How can a small protein grip a surface where greasy side chains lie among hydroxyl groups and charges? Nonpolar atoms favor burial, but a polar group that gives up its water needs another partner. That is the problem posed by our target, an anti-sigma factor antagonist from Acidobacteriota. Every structure and outcome here comes from computer prediction, with no laboratory measurement behind it.

The target sequence is: MNDPQPLKLEIDVDPDGAIVRCRGKLTSVASGTFHTEVKRLIPQTARITIDLTDVTFMDSMGLGTIATLYVSAKTAGCQLQLINLSPRVRELFSVTHLLSLFEPCGESNIPIP

We start from this 63-residue minibinder: SERARELREILREAQRIFERILELERRMGGEEAMSEEELEELAEYMREPIREIREALRRAERQ

The two are predicted to dock like this:
Amino acid sequence: MNDPQPLKLEIDVDPDGAIVRCRGKLTSVASGTFHTEVKRLIPQTARITIDLTDVTFMDSMGLGTIATLYVSAKTAGCQLQLINLSPRVRELFSVTHLLSLFEPCGESNIPIP
Amino acid sequence: SERARELREILREAQRIFERILELERRMGGEEAMSEEELEELAEYMREPIREIREALRRAERQ
């Protein structure tokens, strides 16, 4: 019997960095697993890119979990960035003024169309 | 040391980030607002990186 998870992660680790591809909902139910898996990558690579393409929903617990990982990564010298935010997820980061913290180095706060 | 200075900057940034998130959530109302229990759970998650910074500071200041 399979135990379905509300969030599924696909992780690729390369010499230059790690990519975490997320699918589903990043909420309090999923935050512990998400935290554990990304936290494990911090000592293994200089850069973690979290790909939110297929994240359909995120609440404030998800936002806070990402923020804690950002700080942990920065403390360890690891760059953490986010890509492919849906409009809904982008709004959450925008209203908390956190969008600029997670964009690739040298870019503006939010890529504008 | 330079590392300790960097870690102090990270600590200040972390505190600003976390306070902003918690402050915004406390001001929210209605069905989208986090419960007091959820806010405390989130605050507990936030304490972990603060402890990590402080441990790193202790190590950096011994060097």

Two binder helices lie against a mostly helical site. On the first, I17, F18 and I21 cover a patch that includes target L63, V71 and L98, while E13 meets target Y70 and K74. On the second, E41, L42 and Y45 gather around target M61, and E48 and E52 pair with target K39. Replacements are always in the binder, and each variant is built on, and compared with, the best design so far.

What happens with I17L and F18M in the first helix and E38M in the second? This variant is expected to be a much weaker binder. L17 keeps the same partners and M38 only grazes the target, but M18 gives up the ring's contacts with target A67, T68 and V71. Losing that aromatic surface may be the cost, though the replacements cannot be separated.

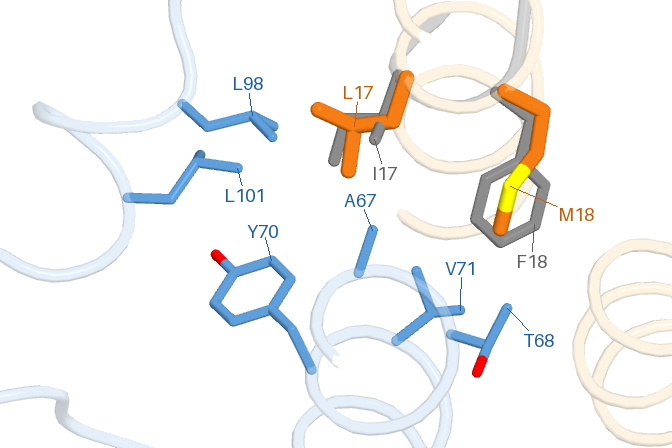
I17L and F18M beside target A67, T68, Y70 and V71, with old side chains gray, new ones orange and target residues blue. These views use one predicted model apiece and draw its polar contacts as dashes; only those that persist from model to model count as bonds in the text.

How does the second helix take L42E and P49N? The pair is predicted to diminish binding. N49 gains a hydrogen bond to the backbone of target T68, but E42 sets a carboxylate against target M61 and G64, where leucine sat. Burying a charge there is plausibly expensive.

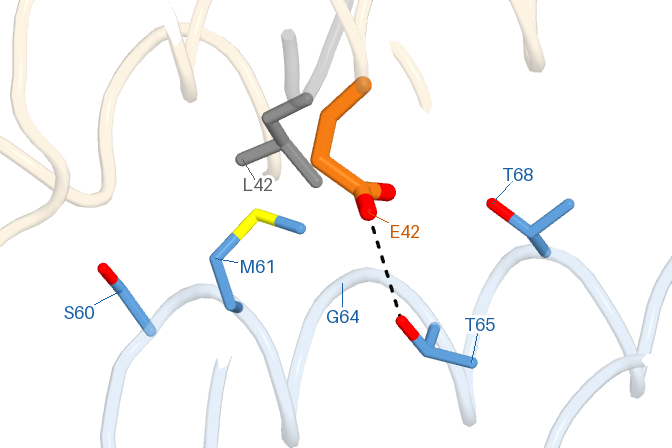
L42E next to target M61 and G64.

Suppose the first helix carries E13Y, I17W and E25Q: what then? Predicted binding falls sharply. Y13 loses glutamate's hydrogen bond to target Y70 and salt bridge to target K74, and Q25 loses the hydrogen bond to target S60. W17 reaches target A67 and V71 while binder F18 loses them, which suggests crowding.

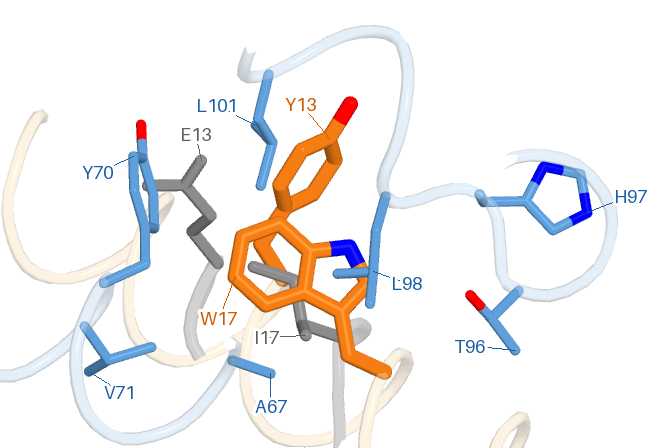
I17W and E13Y among target A67, Y70, V71 and L101.

What about I21F, Y45F and I53V? Together they are predicted to be harmless, but no better, so the starting design stays. F21 spreads beyond target L63 and L98 to S60, G64 and T96. F45 moves from target M61 to H35 and T68, and V53 still meets target T75. Touching more residues need not mean a better fit.

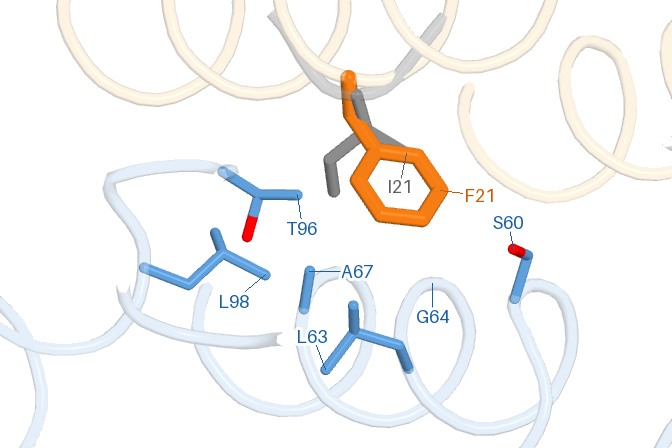
I21F amid target S60, L63, G64, T96 and L98.

Can two glutamates turn hydrophobic, as E25L and E41F? The result is expected to be a weaker binder. L25 still lies against target S60 but cannot hydrogen-bond to it, and F41 loses its hold on target M61. The added nonpolar surface seems to find little to cover.

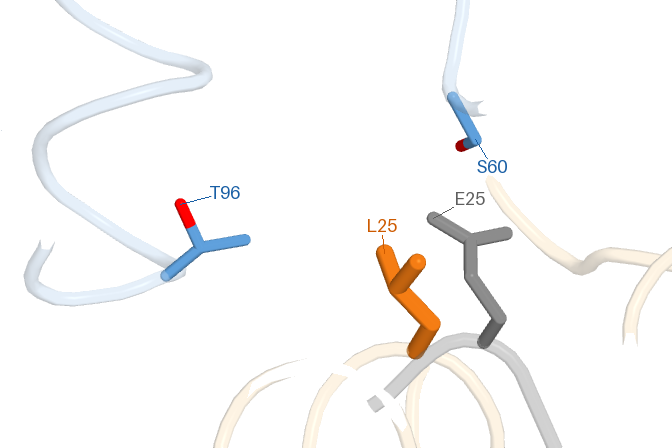
E25L near target S60 and T96.

What follows from E13D, E48R and E52W? They are predicted to be very harmful. The shorter D13 no longer reaches target Y70 or K74. Both salt bridges to target K39 vanish, along with hydrogen bonds to target H35 and S72, and W52 finds only target T75. Polar pairing is lost on both helices, so either could be responsible.

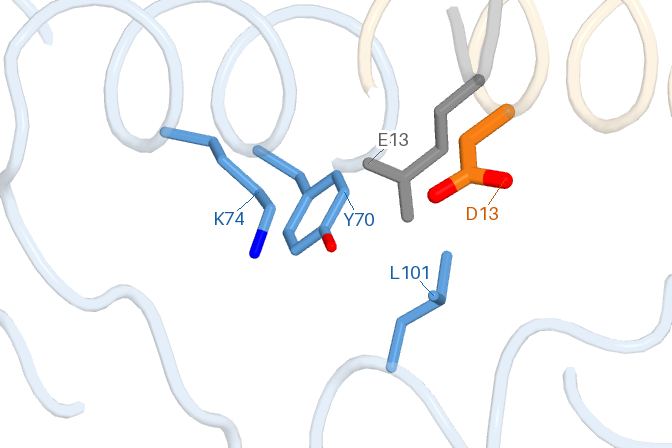
E13D with target Y70, K74 and L101.

And if the replacements are R20N, E41M and I53Y? We get what is expected to be a far weaker binder. The original residues rest against target H97, M61 and T75, respectively. The variant cannot be placed reliably on the target, so there are no new contacts to explain the loss.

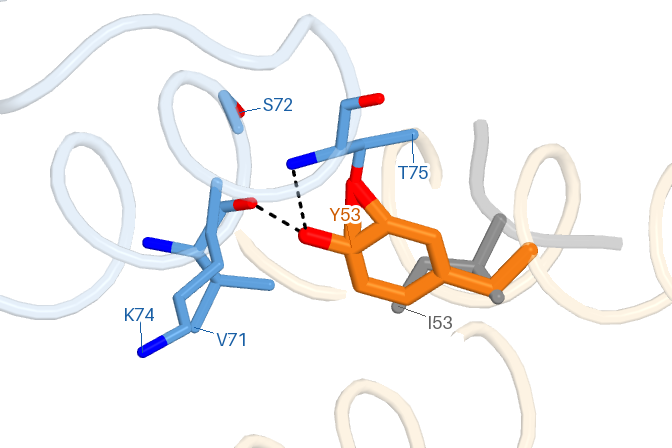
I53Y shown with target V71, S72, K74 and T75.

What do E41R and P49A do in the second helix? They are predicted to boost binding, and both carry forward into the best design so far. R41 keeps the contact with target M61 and adds hydrogen bonds to target S31 and to the side chain and backbone of target S28. Arginine's long arm and hydrogen-bond donors seem suited to this polar edge. A49 keeps proline's contact with target V71, though not T68, and may steady the helix. The gain comes even though binder F18 loses its contacts.

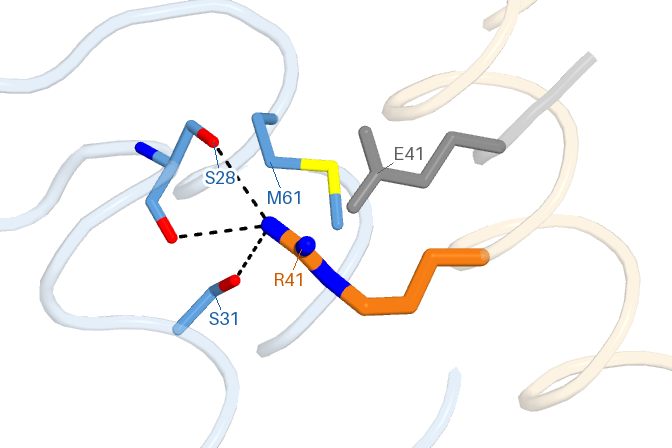
E41R beside target S28, S31 and M61.

From this new base, how do E13D, I21F and E48D fare? They are predicted to be harmful. F21 adds target L63 to the contact with target G64, but D13 loses its bonds to target Y70 and K74, and D48 its bridge to target K39. Since aspartate preserves the charge, reach may be what is missing.

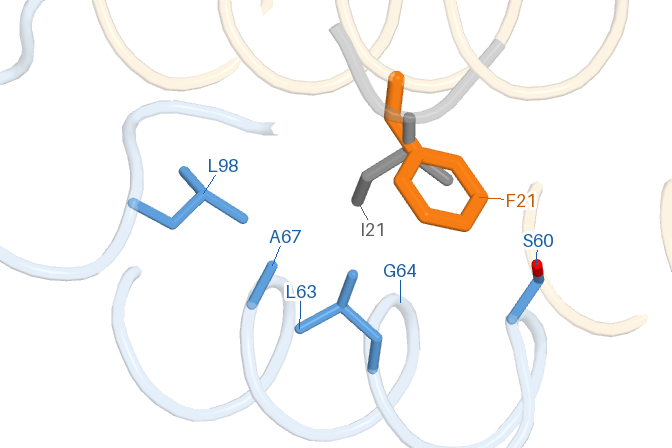
I21F near target L63, G64 and L98.

Where do R3L, E38D and R41Y lead? To a large drop in predicted binding. L3 loses the hydrogen bond to the backbone of target T75, D38 loses one that E38 now makes to target S28, and Y41 abandons target S28 and S31, merely brushing M61. Both ends of the interface appear to loosen.

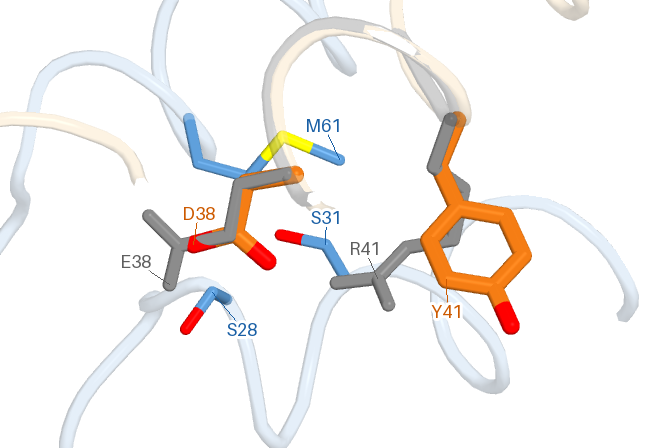
R41Y and E38D with target S28, S31 and M61.

How about L7H and E13L, with M34I in the connecting loop? This combination is predicted to diminish binding greatly. H7 and I34 touch what their predecessors did. L13 lies against target Y70 and L101 but can form neither of glutamate's polar bonds, and binder R41 loses its hydrogen bonds to target S28. Nonpolar contact at position 13 looks like a poor substitute.

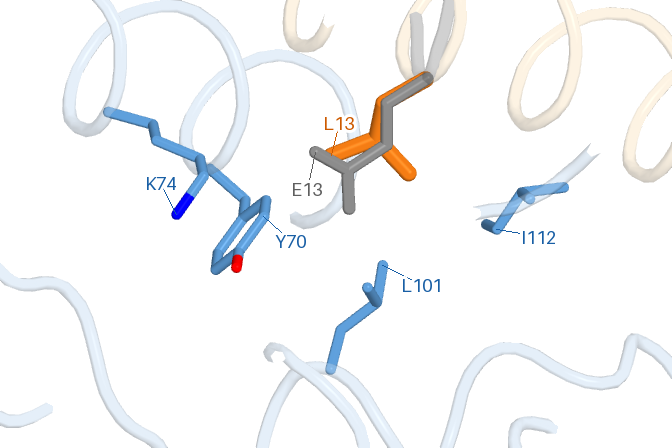
E13L beside target Y70, K74 and L101.

What would you expect from E13A, E48F and I53H? The set is predicted to be severely harmful. It removes acids that pair with target K74 and K39, and alters a residue lying against target V71 and T75. No dependable model of the complex emerges, so the cause remains uncertain.

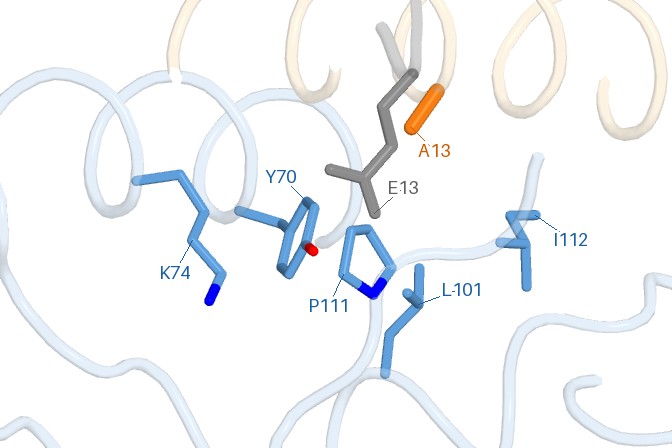
E13A shown with target Y70, K74 and L101.

What if side chains shrink, through I21V, E38S and I53T? This variant is expected to be a stronger binder and becomes the best design so far. V21 still meets target G64, and S38 preserves the hydrogen bond to target S28. T53 gives up target V71 but adds a hydrogen bond to target T75, a natural match for its hydroxyl. Binder F18 also regains target A67, T68 and V71. Either gain might outweigh the bond that binder R41 loses to the side chain of target S28.

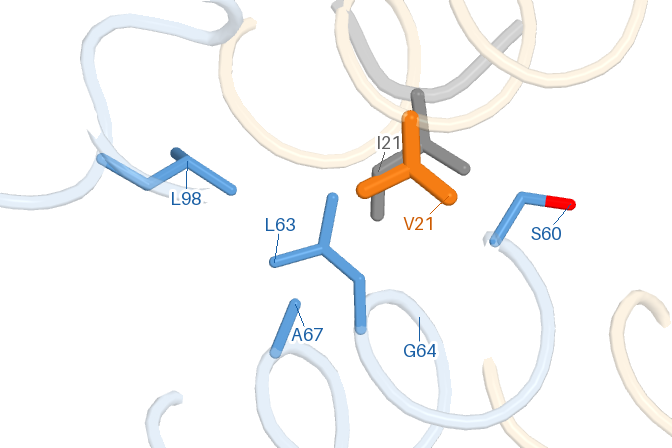
I21V next to target L63, G64 and A67.

Do R20K and E48I make a difference? They are predicted to be neutral, and are not kept. K20 loses arginine's hydrogen bond to the backbone of target H97, and I48 loses the salt bridge to target K39. Both interactions seem dispensable here, perhaps because water competes for such polar groups.

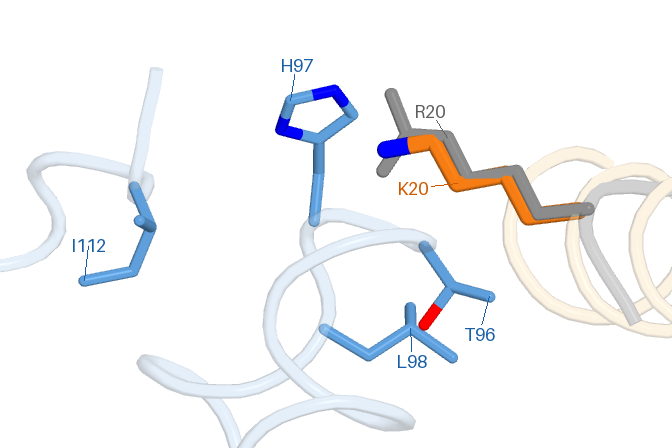
R20K near target T96, H97 and L98.

How does the second helix respond to S38W, L42F and M46R? These replacements are predicted to be helpful, and all join the best design so far. W38 leaves target S28 to cover target S60 and M61, hydrogen-bonding to the serine. F42 keeps target G64 and trades M61 for T68, which R46 now only skims. Binder Y45 gains hydrogen bonds to target S31 and the backbone of target G32. Broad rings may suit the surface around a glycine, though no single replacement can claim the gain.

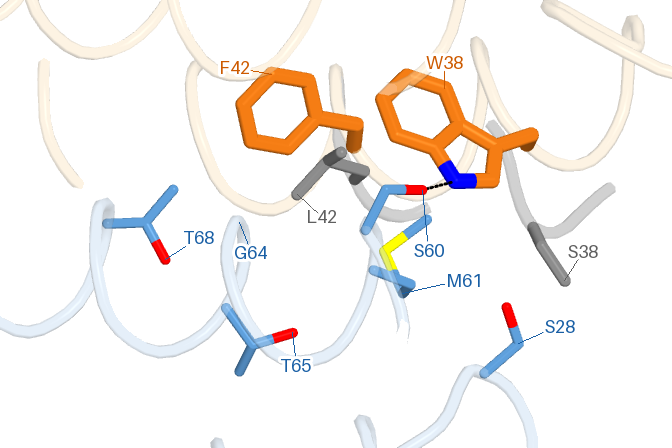
L42F and S38W with target S60, M61, G64 and T68.

What comes of two tyrosines, R3Y and T53Y? Binding is predicted to weaken. Y3 retains the hydrogen bond to the backbone of target T75, whereas Y53 loses threonine's hydrogen bond and close fit to that residue. The ring may be too bulky for this spot.

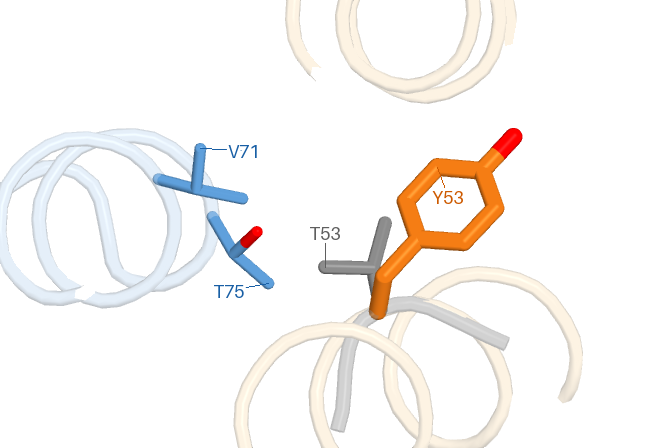
T53Y beside target V71 and T75.

And E13Y and E25D, with the reversion R46M? This variant is expected to be a weaker binder. D25 still hydrogen-bonds to target S60, and M46 settles back onto target T68. But Y13 leaves target Y70 and K74 for L101 and I112, and binder F18 loses its contacts. Given the earlier variants, position 13 is the likeliest cause.

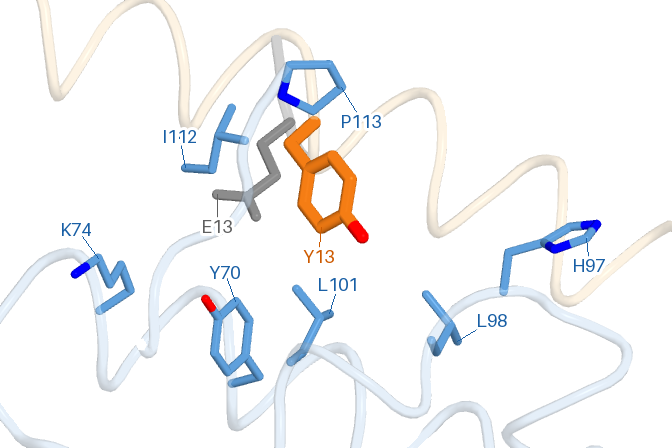
E13Y among target Y70, K74, L101 and I112.

Can a ring move to the loop, with M34F, W38N and T53A? The change is predicted to diminish binding. F34 takes over target S60 and M61, and N38 hydrogen-bonds to target S28 instead of S60. However, A53 cannot hydrogen-bond to target T75, and binder Y45 loses its bonds to target S31 and G32. Covering the same patch apparently does not repay these losses.

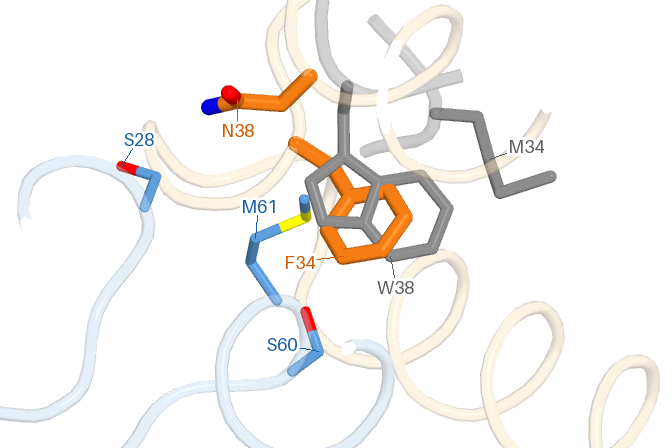
W38N and M34F near target S28, S60 and M61.

What do I10V, F42Y and E48M bring? Predicted binding is essentially unchanged, so they are not carried forward. V10 still meets target K74, and Y42 covers target G64 and T68 as phenylalanine does. M48 exchanges the bridge to target K39 for contact with target H35, again suggesting a tolerant position.

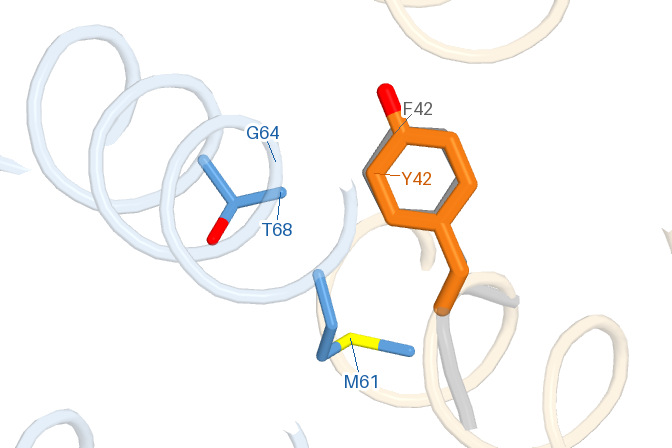
F42Y beside target M61, G64 and T68.

The best design overall therefore carries I21V, E38W, E41R, L42F, M46R, P49A and I53T. Its interface is modelled with confidence, and it is expected to be a much stronger binder than the starting design.

Its sequence is: SERARELREILREAQRIFERVLELERRMGGEEAMSEEWLERFAEYRREAIRETREALRRAERQ

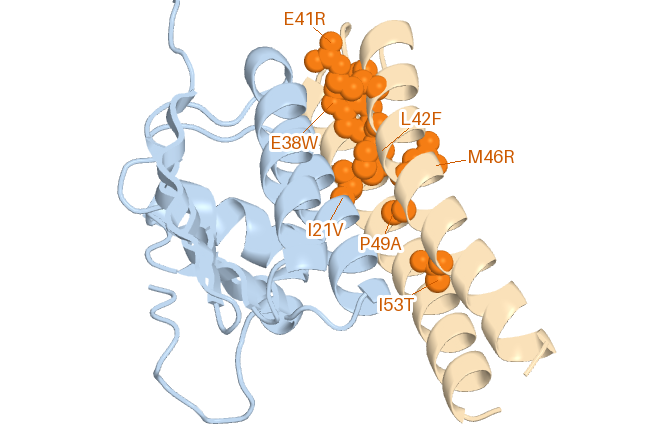
The whole final complex, with the target pale blue, the binder pale orange and side chains that differ from the start as orange spheres.

So what does this target want? Because the replacements come in groups, each preference is an inference. On the binder's first helix, the predictions most consistently favor glutamate at 13, with the charge and length to engage target Y70 and K74; every variant replacing it fares worse. They also favor keeping I17 and F18 over the patch around target A67, and a hydrogen-bonding acid at 25 for target S60. Position 21 accepts nonpolar side chains of several sizes.

On the second helix, the predictions favor tryptophan at 38 over target S60 and M61, arginine at 41 reaching target S28, an aromatic ring at 42 over target G64 and T68, and Y45 bonded to target S31. Farther along, they favor alanine at 49 against target V71, E52 paired with target K39, and a small branched residue at 53, preferably threonine, for target T75. Position 48 can do without its salt bridge. They disfavor an acid at 42, large rings at 53 and hydrophobic substitutes at 13 or 41. The favored binder covers the nonpolar middle of the site and meets its polar edges with side chains of matching reach.